# A minibinder against phosphoribosyl-ATP pyrophosphatase

The target, phosphoribosyl-ATP pyrophosphatase from Pseudomonadota: MKPPSGQDIFAVLDRALAERSQADAAKSYTASLYAGGTEKICAKISEEADEVVEAAAENDDNHVVHEIADLWFHCMVLLQSRGLNAQAVQDELARRFGVSGHDEKAARHGGGESRHD

The starting minibinder, 90 residues long: MEKYLKRLQEGANAYMELNGIERISSSEEFKRLFRKVAKMYFNGASSEEILNFVSNDPEFKDLRIAAEYIIFKIKHRKKLKKATKEYLKQ

Folding the sequences together gives this model.
Amino acid sequence: MKPPSGQDIFAVLDRALAERSQADAAKSYTASLYAGGTEKICAKISEEADEVVEAAAENDDNHVVHEIADLWFHCMVLLQSRGLNAQAVQDELARRFGVSGHDEKAARHGGGESRHD
Amino acid sequence: MEKYLKRLQEGANAYMELNGIERISSSEEFKRLFRKVAKMYFNGASSEEILNFVSNDPEFKDLRIAAEYIIFKIKHRKKLKKATKEYLKQ
């Protein structure tokens, strides 16, 4: 699945993952994760993190990228299961730099200085 | 080996879903696919040869993406490769 031109991949993935909240768990892996709840999603995150560490011990950059993508996917499922998305993580990272990284993202999202409480 | 197979099946299903394939293989179907792909791999078949076989096999034709995932993991994960060689002796 390729993102449309001009959109970031995280926004595309967030939408796809959110849509799977209504899917049949027998037909959709993402739906099966939502049905399994936080415990199942977190177990997958731990497993993927172990695979990232293993890949890092090997001298194969494509393997590392592949495993990090698997980890990020499951982290994004966790976010979605709690009514959050990748933007919330990006906002937190931008906040840590002491500069509103929101300027670029806010222009795309119409002033996304929303509440995180 | 059962932990490896379960984790591989889950990863393959996620990979297929992202490629627009709405299908979850059964545990037994996945084991058959895995064993066939692994046997071909260790017998020297190229990735292209394995994927062509899967695409033309009536049982596995919809699982080409899963086979890609399996080949990548066997090729790049030393512990999995070693465990798979042992598994195939059974």
């Amino acid at each position: 699945m390729k993102p449309p031109s001009g959109q970031d991949i995280f926004a595309v993935l967030d939408r796809a993952l959110a849509e799977r909240s209504q899917a049949d768990a027998a037909k959709s892996y993402t739906a099966s994760l939502y049905a399994g709840g936080t415990e199942k999603i977190c177990a997958k995150i731990s497993e993927e993190a172990d695979e990232v560490v293993e890949a890092a011990a090997e001298n194969d950059d494509n393997h590392v990228v592949h495993e990090i993508a698997d980890l990020w996917f499951h982290c994004m499922v966790l976010l979605q299961s709690r009514g959050l998305n990748a933007q919330a993580v990006q906002d937190e990272l931008a906040r840590r730099f002491g500069v509103s990284g929101h300027d670029e993202k806010a222009a795309r999202h119409g002033g996304g200085e929303s509440r995180h409480d | 080996m059962e932990k490896y197979l379960k984790r591989l099946q889950e990863g393959a299903n996620a990979y297929m879903e992202l490629n627009g394939i709405e299908r979850i293989s059964s545990s037994e179907e996945f084991k058959r696919l895995f064993r066939k792909v692994a046997k071909m791999y260790f017998n020297g078949a190229s990735s292209e040869e394995i994927l062509n076989f899967v695409s033309n096999d009536p049982e596995f034709k919809d699982l080409r993406i899963a086979a890609e995932y399996i080949i990548f993991k066997i090729k790049h994960r030393k512990k999995l490769k070693k465990a798979t060689k042992e598994y195939l002796k059974q």

The site on the target had two sides. On one, a loop from Ala25 to Ser28 led into Tyr29 and Thr30, near Arg20 and the hydrophobic Leu13 and Phe73. On the other, helices presented His63, His66 and many carboxylates, including Glu47, Glu51, Glu54, Glu67 and Asp70. The binder faced this surface mainly with helices 1 and 4 and the loop after each.

All structures and effects on binding described here were computed, not measured, and may be mistaken. Each candidate was made from, and compared with, the parent sequence, meaning the best design up to that point.

## The target's histidine pair and the loop before Tyr29

The first candidate, F72Y in binder helix 4, was expected to bind about as well as the parent sequence. Both rings lay against the target's His63 and His66. The new hydroxyl added hydrogen bonds to the target backbone at Asn62 and His63, perhaps only repaying the cost of leaving water. The change was not kept.

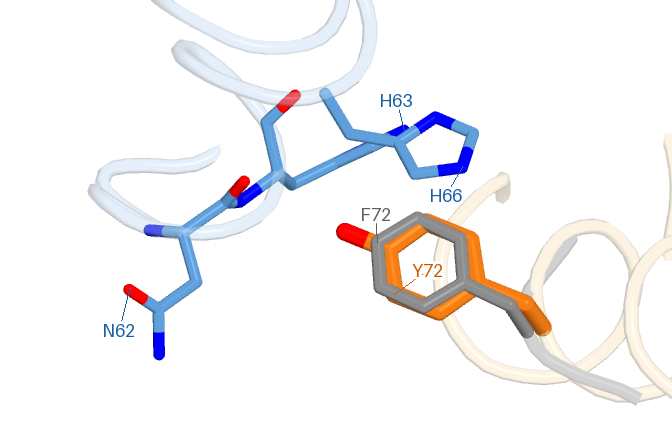
F72Y, with the old side chain in gray, the new one in orange and the target's Asn62, His63 and His66 in blue. Throughout, dashed lines are the polar contacts of just the one model drawn; the text counts only contacts that most of the models share.

E17W/F72H also left predicted binding about level and was set aside. In binder helix 1, Glu17 had formed a salt bridge with the target's Arg20 and hydrogen bonds with Ser28 and Thr30. Tryptophan gave up the bridge and the Ser28 bond but reached the target's Ala16, Leu17 and Phe73, plausibly trading polar contacts for hydrophobic burial. The binder's His72 stayed against both target histidines and hydrogen-bonded to His66.

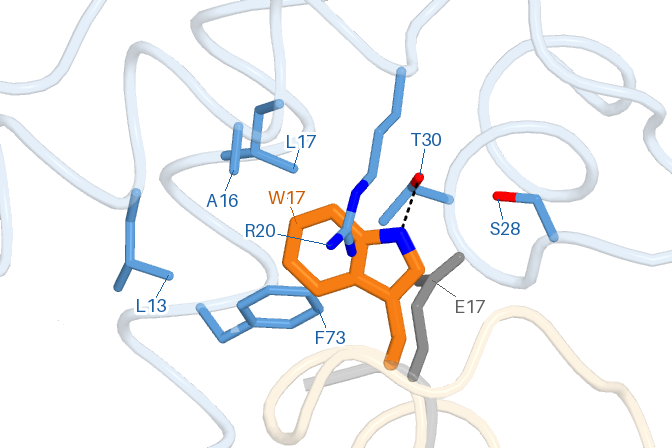
E17W among the target's Leu13, Ala16, Leu17, Arg20, Ser28, Thr30 and Phe73.

Y15D/R23Q was expected to be a stronger binder and became the parent sequence. In the loop after binder helix 1, Arg23 had only grazed the target's Lys27, whereas glutamine settled against Lys27 and Ser28 and hydrogen-bonded to the backbone of Ala26 and Tyr29. The binder's Leu18 also reached the target's Leu13. Position 15 made no lasting contact in either form, so Gln23 offered the easier explanation, though neither change was tested alone.

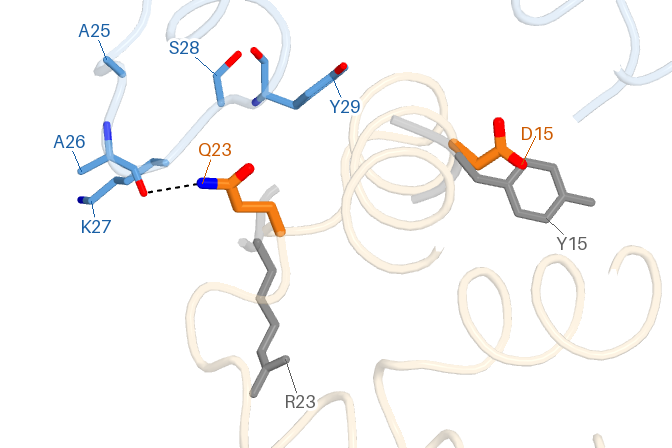
R23Q and Y15D, with the target's stretch from Ala25 to Tyr29.

## The loops at either side of the interface

With R77P, just beyond binder helix 4, the candidate was expected to be a much weaker binder and was discarded. Arg77 had paired with the target's Glu51 and Glu54 and leaned on His63. The proline variant could not be placed reliably on the target. Proline both removes the charge and restricts the backbone, and either might have mattered.

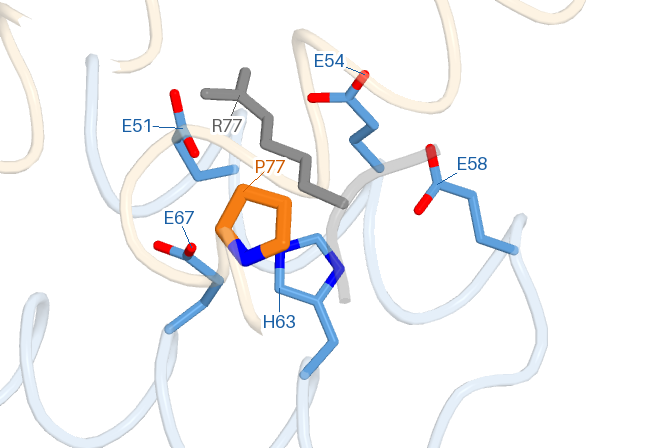
R77P laid onto the parent's pose, near the target's Glu51, Glu54, Glu58, His63 and Glu67.

Q23E/R77T made no clear difference to predicted binding, so the parent sequence stood. The binder's Glu23 kept a hydrogen bond to the target's Tyr29 backbone, while Thr77 exchanged the salt bridges for a hydrogen bond to the target's His63. Unless Glu23 was compensating, those bridges were dispensable, which suggested that proline's trouble lay in the backbone.

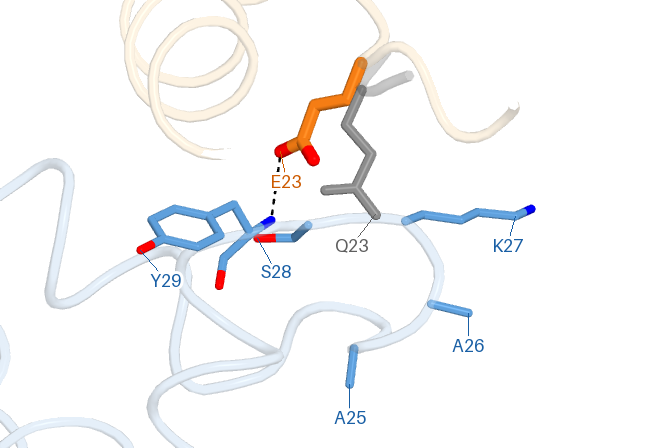
Q23E beside the target's Ala25, Ala26, Lys27, Ser28 and Tyr29.

## Helix 1 and its surroundings

A14P was expected to give a weaker binder and was dropped. Like alanine, proline sat against the target's Tyr29 and Phe73, but the binder's Glu10 slipped off Tyr29 and its Asp15 came close to the like-charged target Asp70. Lacking an amide hydrogen, proline may have distorted helix 1.

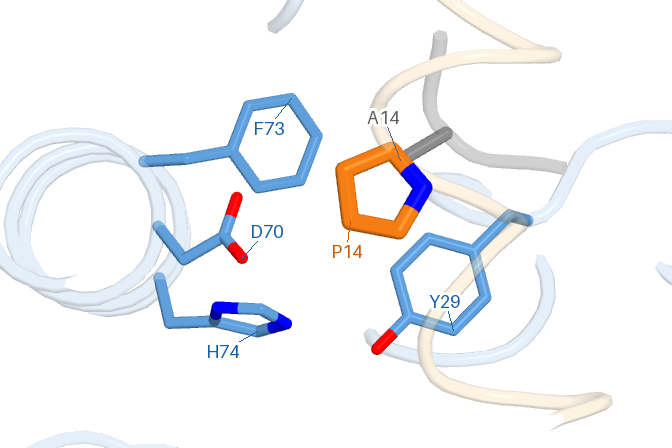
A14P with the target's Tyr29, Asp70, Phe73 and His74.

R7H/E17H, both in helix 1, was expected to be a far weaker binder and went no further. The binder's Arg7 had bridged to the target's Glu47 and Glu51, and its Glu17 to the target's Arg20. Histidine, mostly neutral, would replace neither charge well, but there was no dependable model of the complex, and the loss could not be assigned to either change.

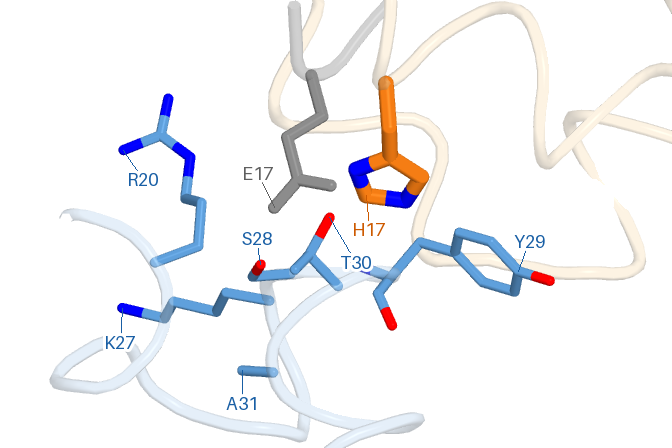
E17H laid onto the parent's pose, with the target's Arg20 and Lys27 through Ala31.

A weaker binder was also expected from R7Y, which was not retained. Tyrosine lay along the target's Glu47, Glu48 and Glu51 and hydrogen-bonded to Glu48. However, the arginine's salt bridges were gone, as was the one from the binder's Lys73 to Glu51. This acidic patch appeared to reward charge more than added surface.

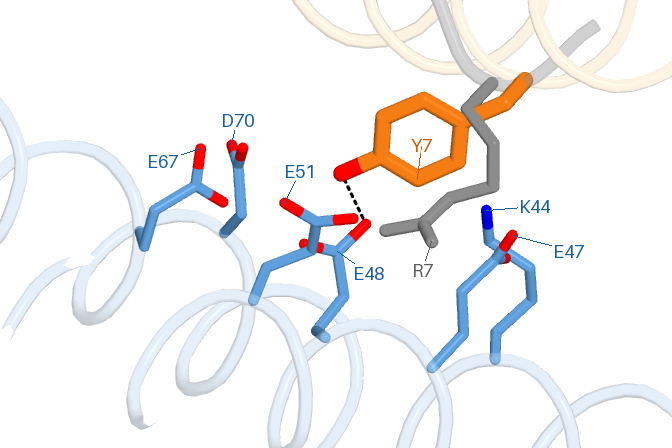
R7Y facing the target's Lys44, Glu47, Glu48 and Glu51.

E10V was expected to make a much weaker binder and was rejected. The binder's Glu10 had rested on the target's Tyr29 and paired with Lys44, despite sitting near Glu47. Valine yielded no trustworthy pose. A short, branched side chain cannot make that ion pair and suits a helix poorly, which probably outweighed any relief from repulsion.

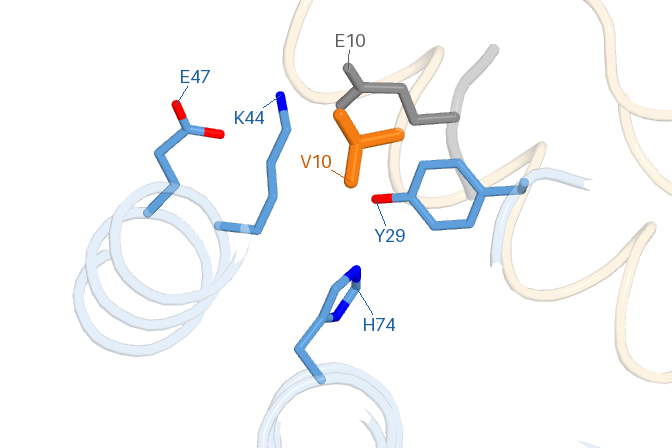
E10V with the target's Tyr29, Lys44, Glu47 and His74.

The candidate N13Y/Y69R, spanning helices 1 and 4, was expected to be a weaker binder and was left behind. Tyr13 lay against the target's Tyr29, which asparagine had merely brushed. Arg69 lost the tyrosine's contact with the target's His66 and found no stable partner. The binder also shifted, gaining some polar contacts but pulling Ala14 off the target's Phe73 and Leu18 off its Leu13. Either change could have caused the movement.

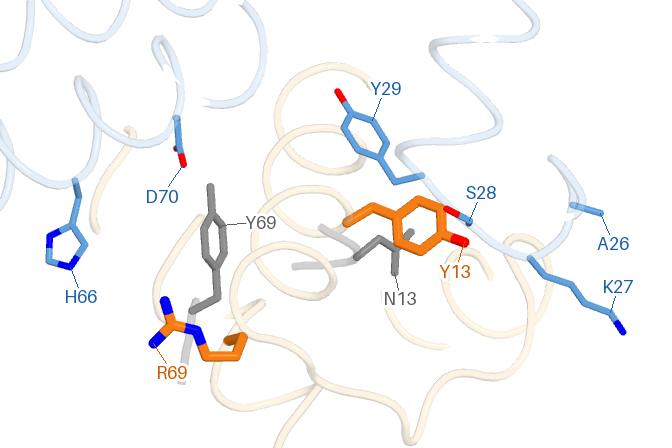
N13Y and Y69R with the target's Ala26 through Tyr29, His66 and Asp70.

For L18T the expectation was a far weaker binder, and leucine stayed. In helix 1, Leu18 had covered the target's Leu13 and Phe73. No convincing complex emerged with threonine, which was presumably too short and polar for this hydrophobic patch.

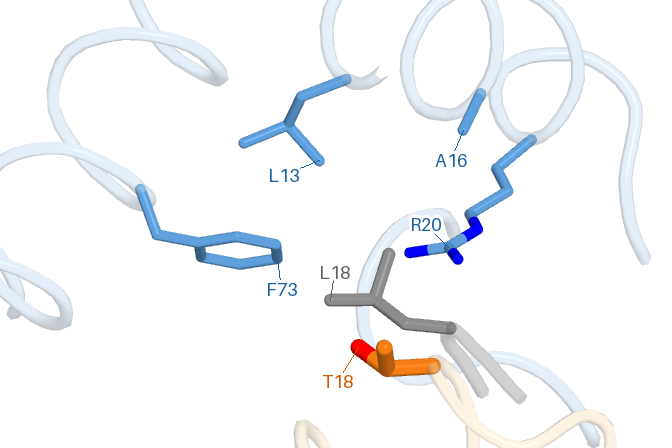
L18T next to the target's Leu13, Ala16, Arg20 and Phe73.

## The target's Arg20 and its glutamate cluster

E17N/R77H was expected to be a weaker binder and was not adopted. Asn17 preserved hydrogen bonds to the target's Ser28 and Thr30 but could not form the salt bridge with Arg20. His77 hydrogen-bonded to the target's Glu58 instead of pairing with Glu51 and Glu54, and the binder's Lys73 also let go of Glu51. Losing ion pairs on both sides at once may have been the cost.

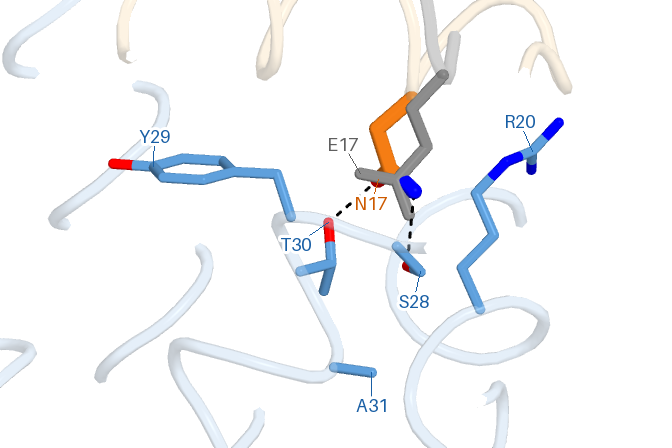
E17N with the target's Arg20 and Ser28 through Ala31.

E17D/I21Q was expected to yield a stronger binder and took over as the parent sequence. The shorter Asp17 retained the salt bridge to the target's Arg20 and the hydrogen bonds to Ser28 and Thr30. In the binder's loop, Gln21 only skimmed the target's Lys27, where isoleucine had made no lasting contact, but its neighbor Glu22 now formed a salt bridge with that lysine. The loop may have seated better, through either change or both.

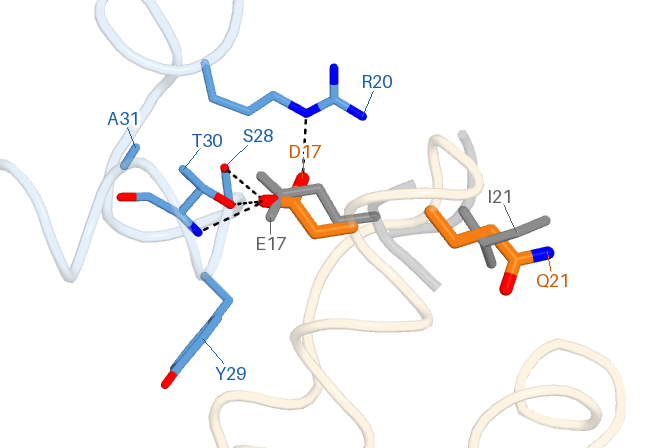
E17D and I21Q with the target's Arg20, Ser28, Tyr29, Thr30 and Ala31.

R77P, tried on this new parent sequence, was again expected to be a much weaker binder and was discarded. Arginine had still been paired with the target's Glu51 and Glu54, and proline again left the binding pose unresolved, consistent with a backbone that could not accommodate it.

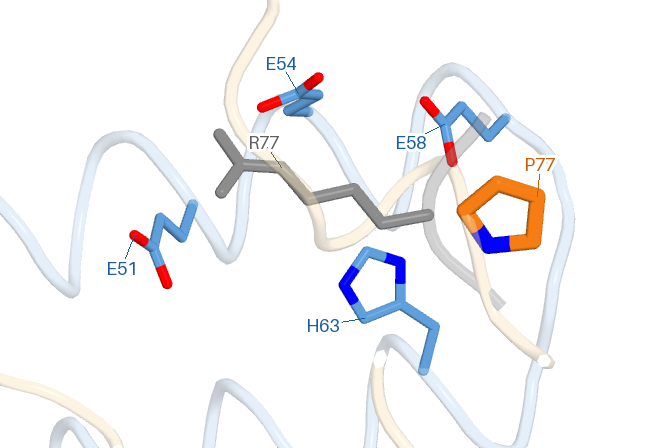
R77P laid onto the parent's pose, beside the target's Glu51, Glu54, Glu58 and His63.

From R7K/I65D a weaker binder was expected, and neither change was kept. Lys7 held the target's Glu51 but lost Glu47, both of which arginine's broader guanidinium had engaged. Position 65 in helix 4 had no persistent contact before or after, although an added carboxylate could have been unwelcome near so acidic a surface.

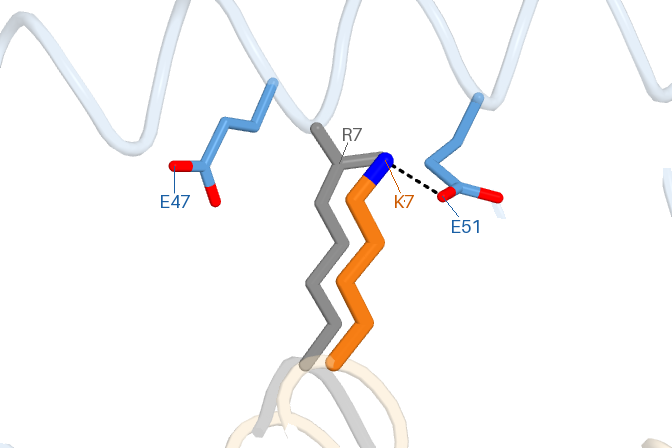
R7K opposite the target's Glu47 and Glu51.

## Helix 4 along the target's Asp60 to Asp70

E22Q/F72N was expected to be a weaker binder and was passed over. Gln22 still touched the target's Lys27 but lost the salt bridge. Phe72 had spread across the target's Asn62, His63 and His66, whereas asparagine scarcely reached His66, and the binder's Tyr69 lost that histidine too. Both the missing charge and the missing ring were plausible causes.

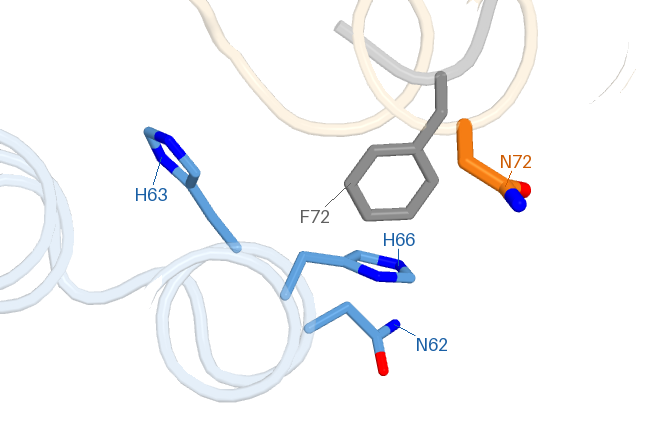
F72N with the target's Asn62, His63 and His66.

H76N was expected to be neither a stronger nor a weaker binder, and histidine remained. At the end of helix 4, His76 had hydrogen-bonded to the target's Asp60 and rested on His63. Asn76 made only a backbone hydrogen bond to His63, suggesting that the imidazole contributed little.

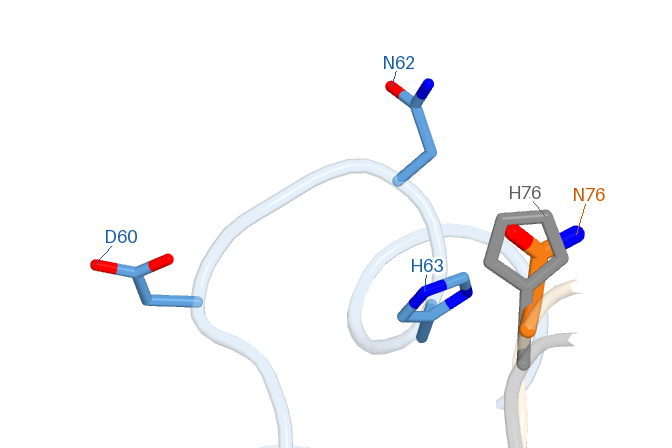
H76N near the target's Asp60, Asn62 and His63.

Y69R alone was expected to be a much stronger binder and became the parent sequence. Arginine exchanged the tyrosine's packing against the target's His66 for a salt bridge with Asp70, joining the binder's Lys73 and Arg77 in a positive row that plausibly complemented the acidic surface. The same change had found no partner alongside N13Y, so that companion, or the earlier parent sequence, may have masked its value.

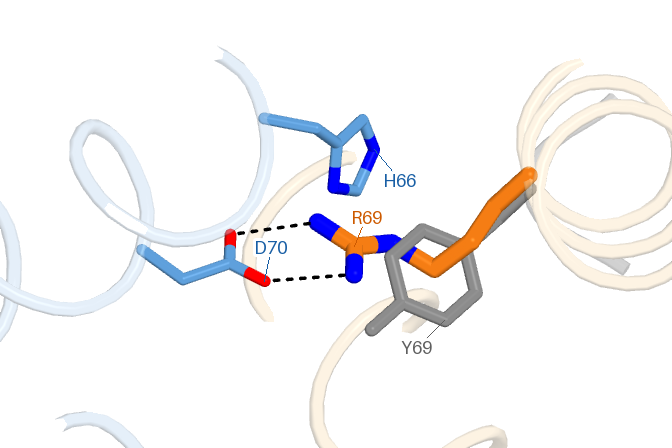
Y69R with the target's His66 and Asp70.

F72Y/H76K was expected to give a weaker binder and was not carried forward. Tyr72 hydrogen-bonded to the target's Asn62 backbone but now packed only against His66. Lys76 touched the target's His63 yet lost Asp60 and Asn62, and the binder's Lys78 left the target's Glu58. Since F72Y had been neutral earlier, suspicion fell on the lysine or the combination, although the parent sequence had changed in between.

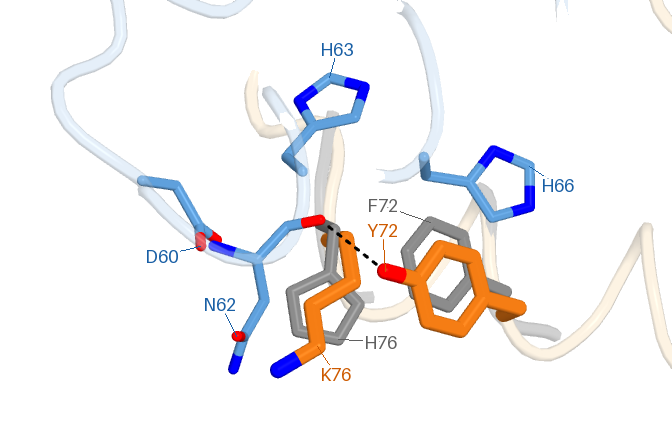
H76K and F72Y with the target's Asp60, Asn62, His63 and His66.

## The whole interface

The best design carried Y15D/E17D/I21Q/R23Q/Y69R. It had a confidently modelled interface and was expected to be a much stronger binder than the starting design.

Its sequence: MEKYLKRLQEGANADMDLNGQEQISSSEEFKRLFRKVAKMYFNGASSEEILNFVSNDPEFKDLRIAAERIIFKIKHRKKLKKATKEYLKQ

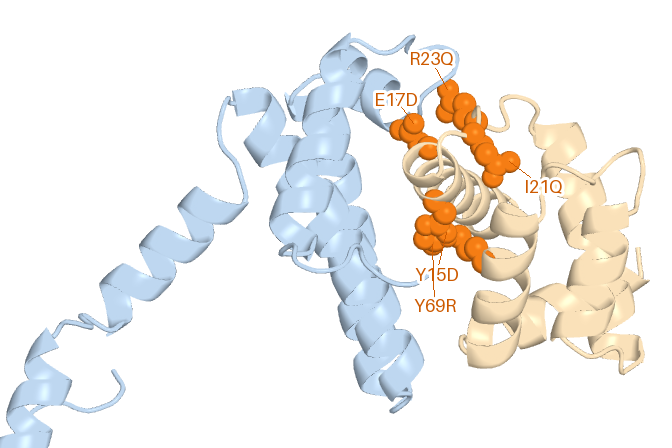
The final complex, with the target in pale blue, the binder in pale orange and side chains that differ from the start as orange spheres.

On binder helix 1, the predictions favored arginine at 7 for the target's Glu47 and Glu51, glutamate at 10 for its Lys44, alanine at 14 against its Tyr29 and Phe73, and leucine at 18 over its Leu13 and Phe73. Position 17 did best as aspartate, introduced together with Gln21, engaging the target's Arg20, Ser28 and Thr30, though tryptophan was tolerated in one pairing. In the following loop, the favored design used Glu22 to meet the target's Lys27 and Gln23 to hydrogen-bond to the nearby backbone.

Around helix 4, the predictions favored positive charge placed within reach of a carboxylate, most clearly Arg69 opposite the target's Asp70. The binder's Lys73 and Arg77 continued that pattern, though the first was never varied and the second seemed replaceable by threonine. An aromatic ring at 72 suited the target's histidine pair, and position 76 accepted histidine or asparagine. The changes to avoid, on these predictions, were proline at 14 or 77, tyrosine at 7, valine at 10 and a small polar side chain in place of Leu18.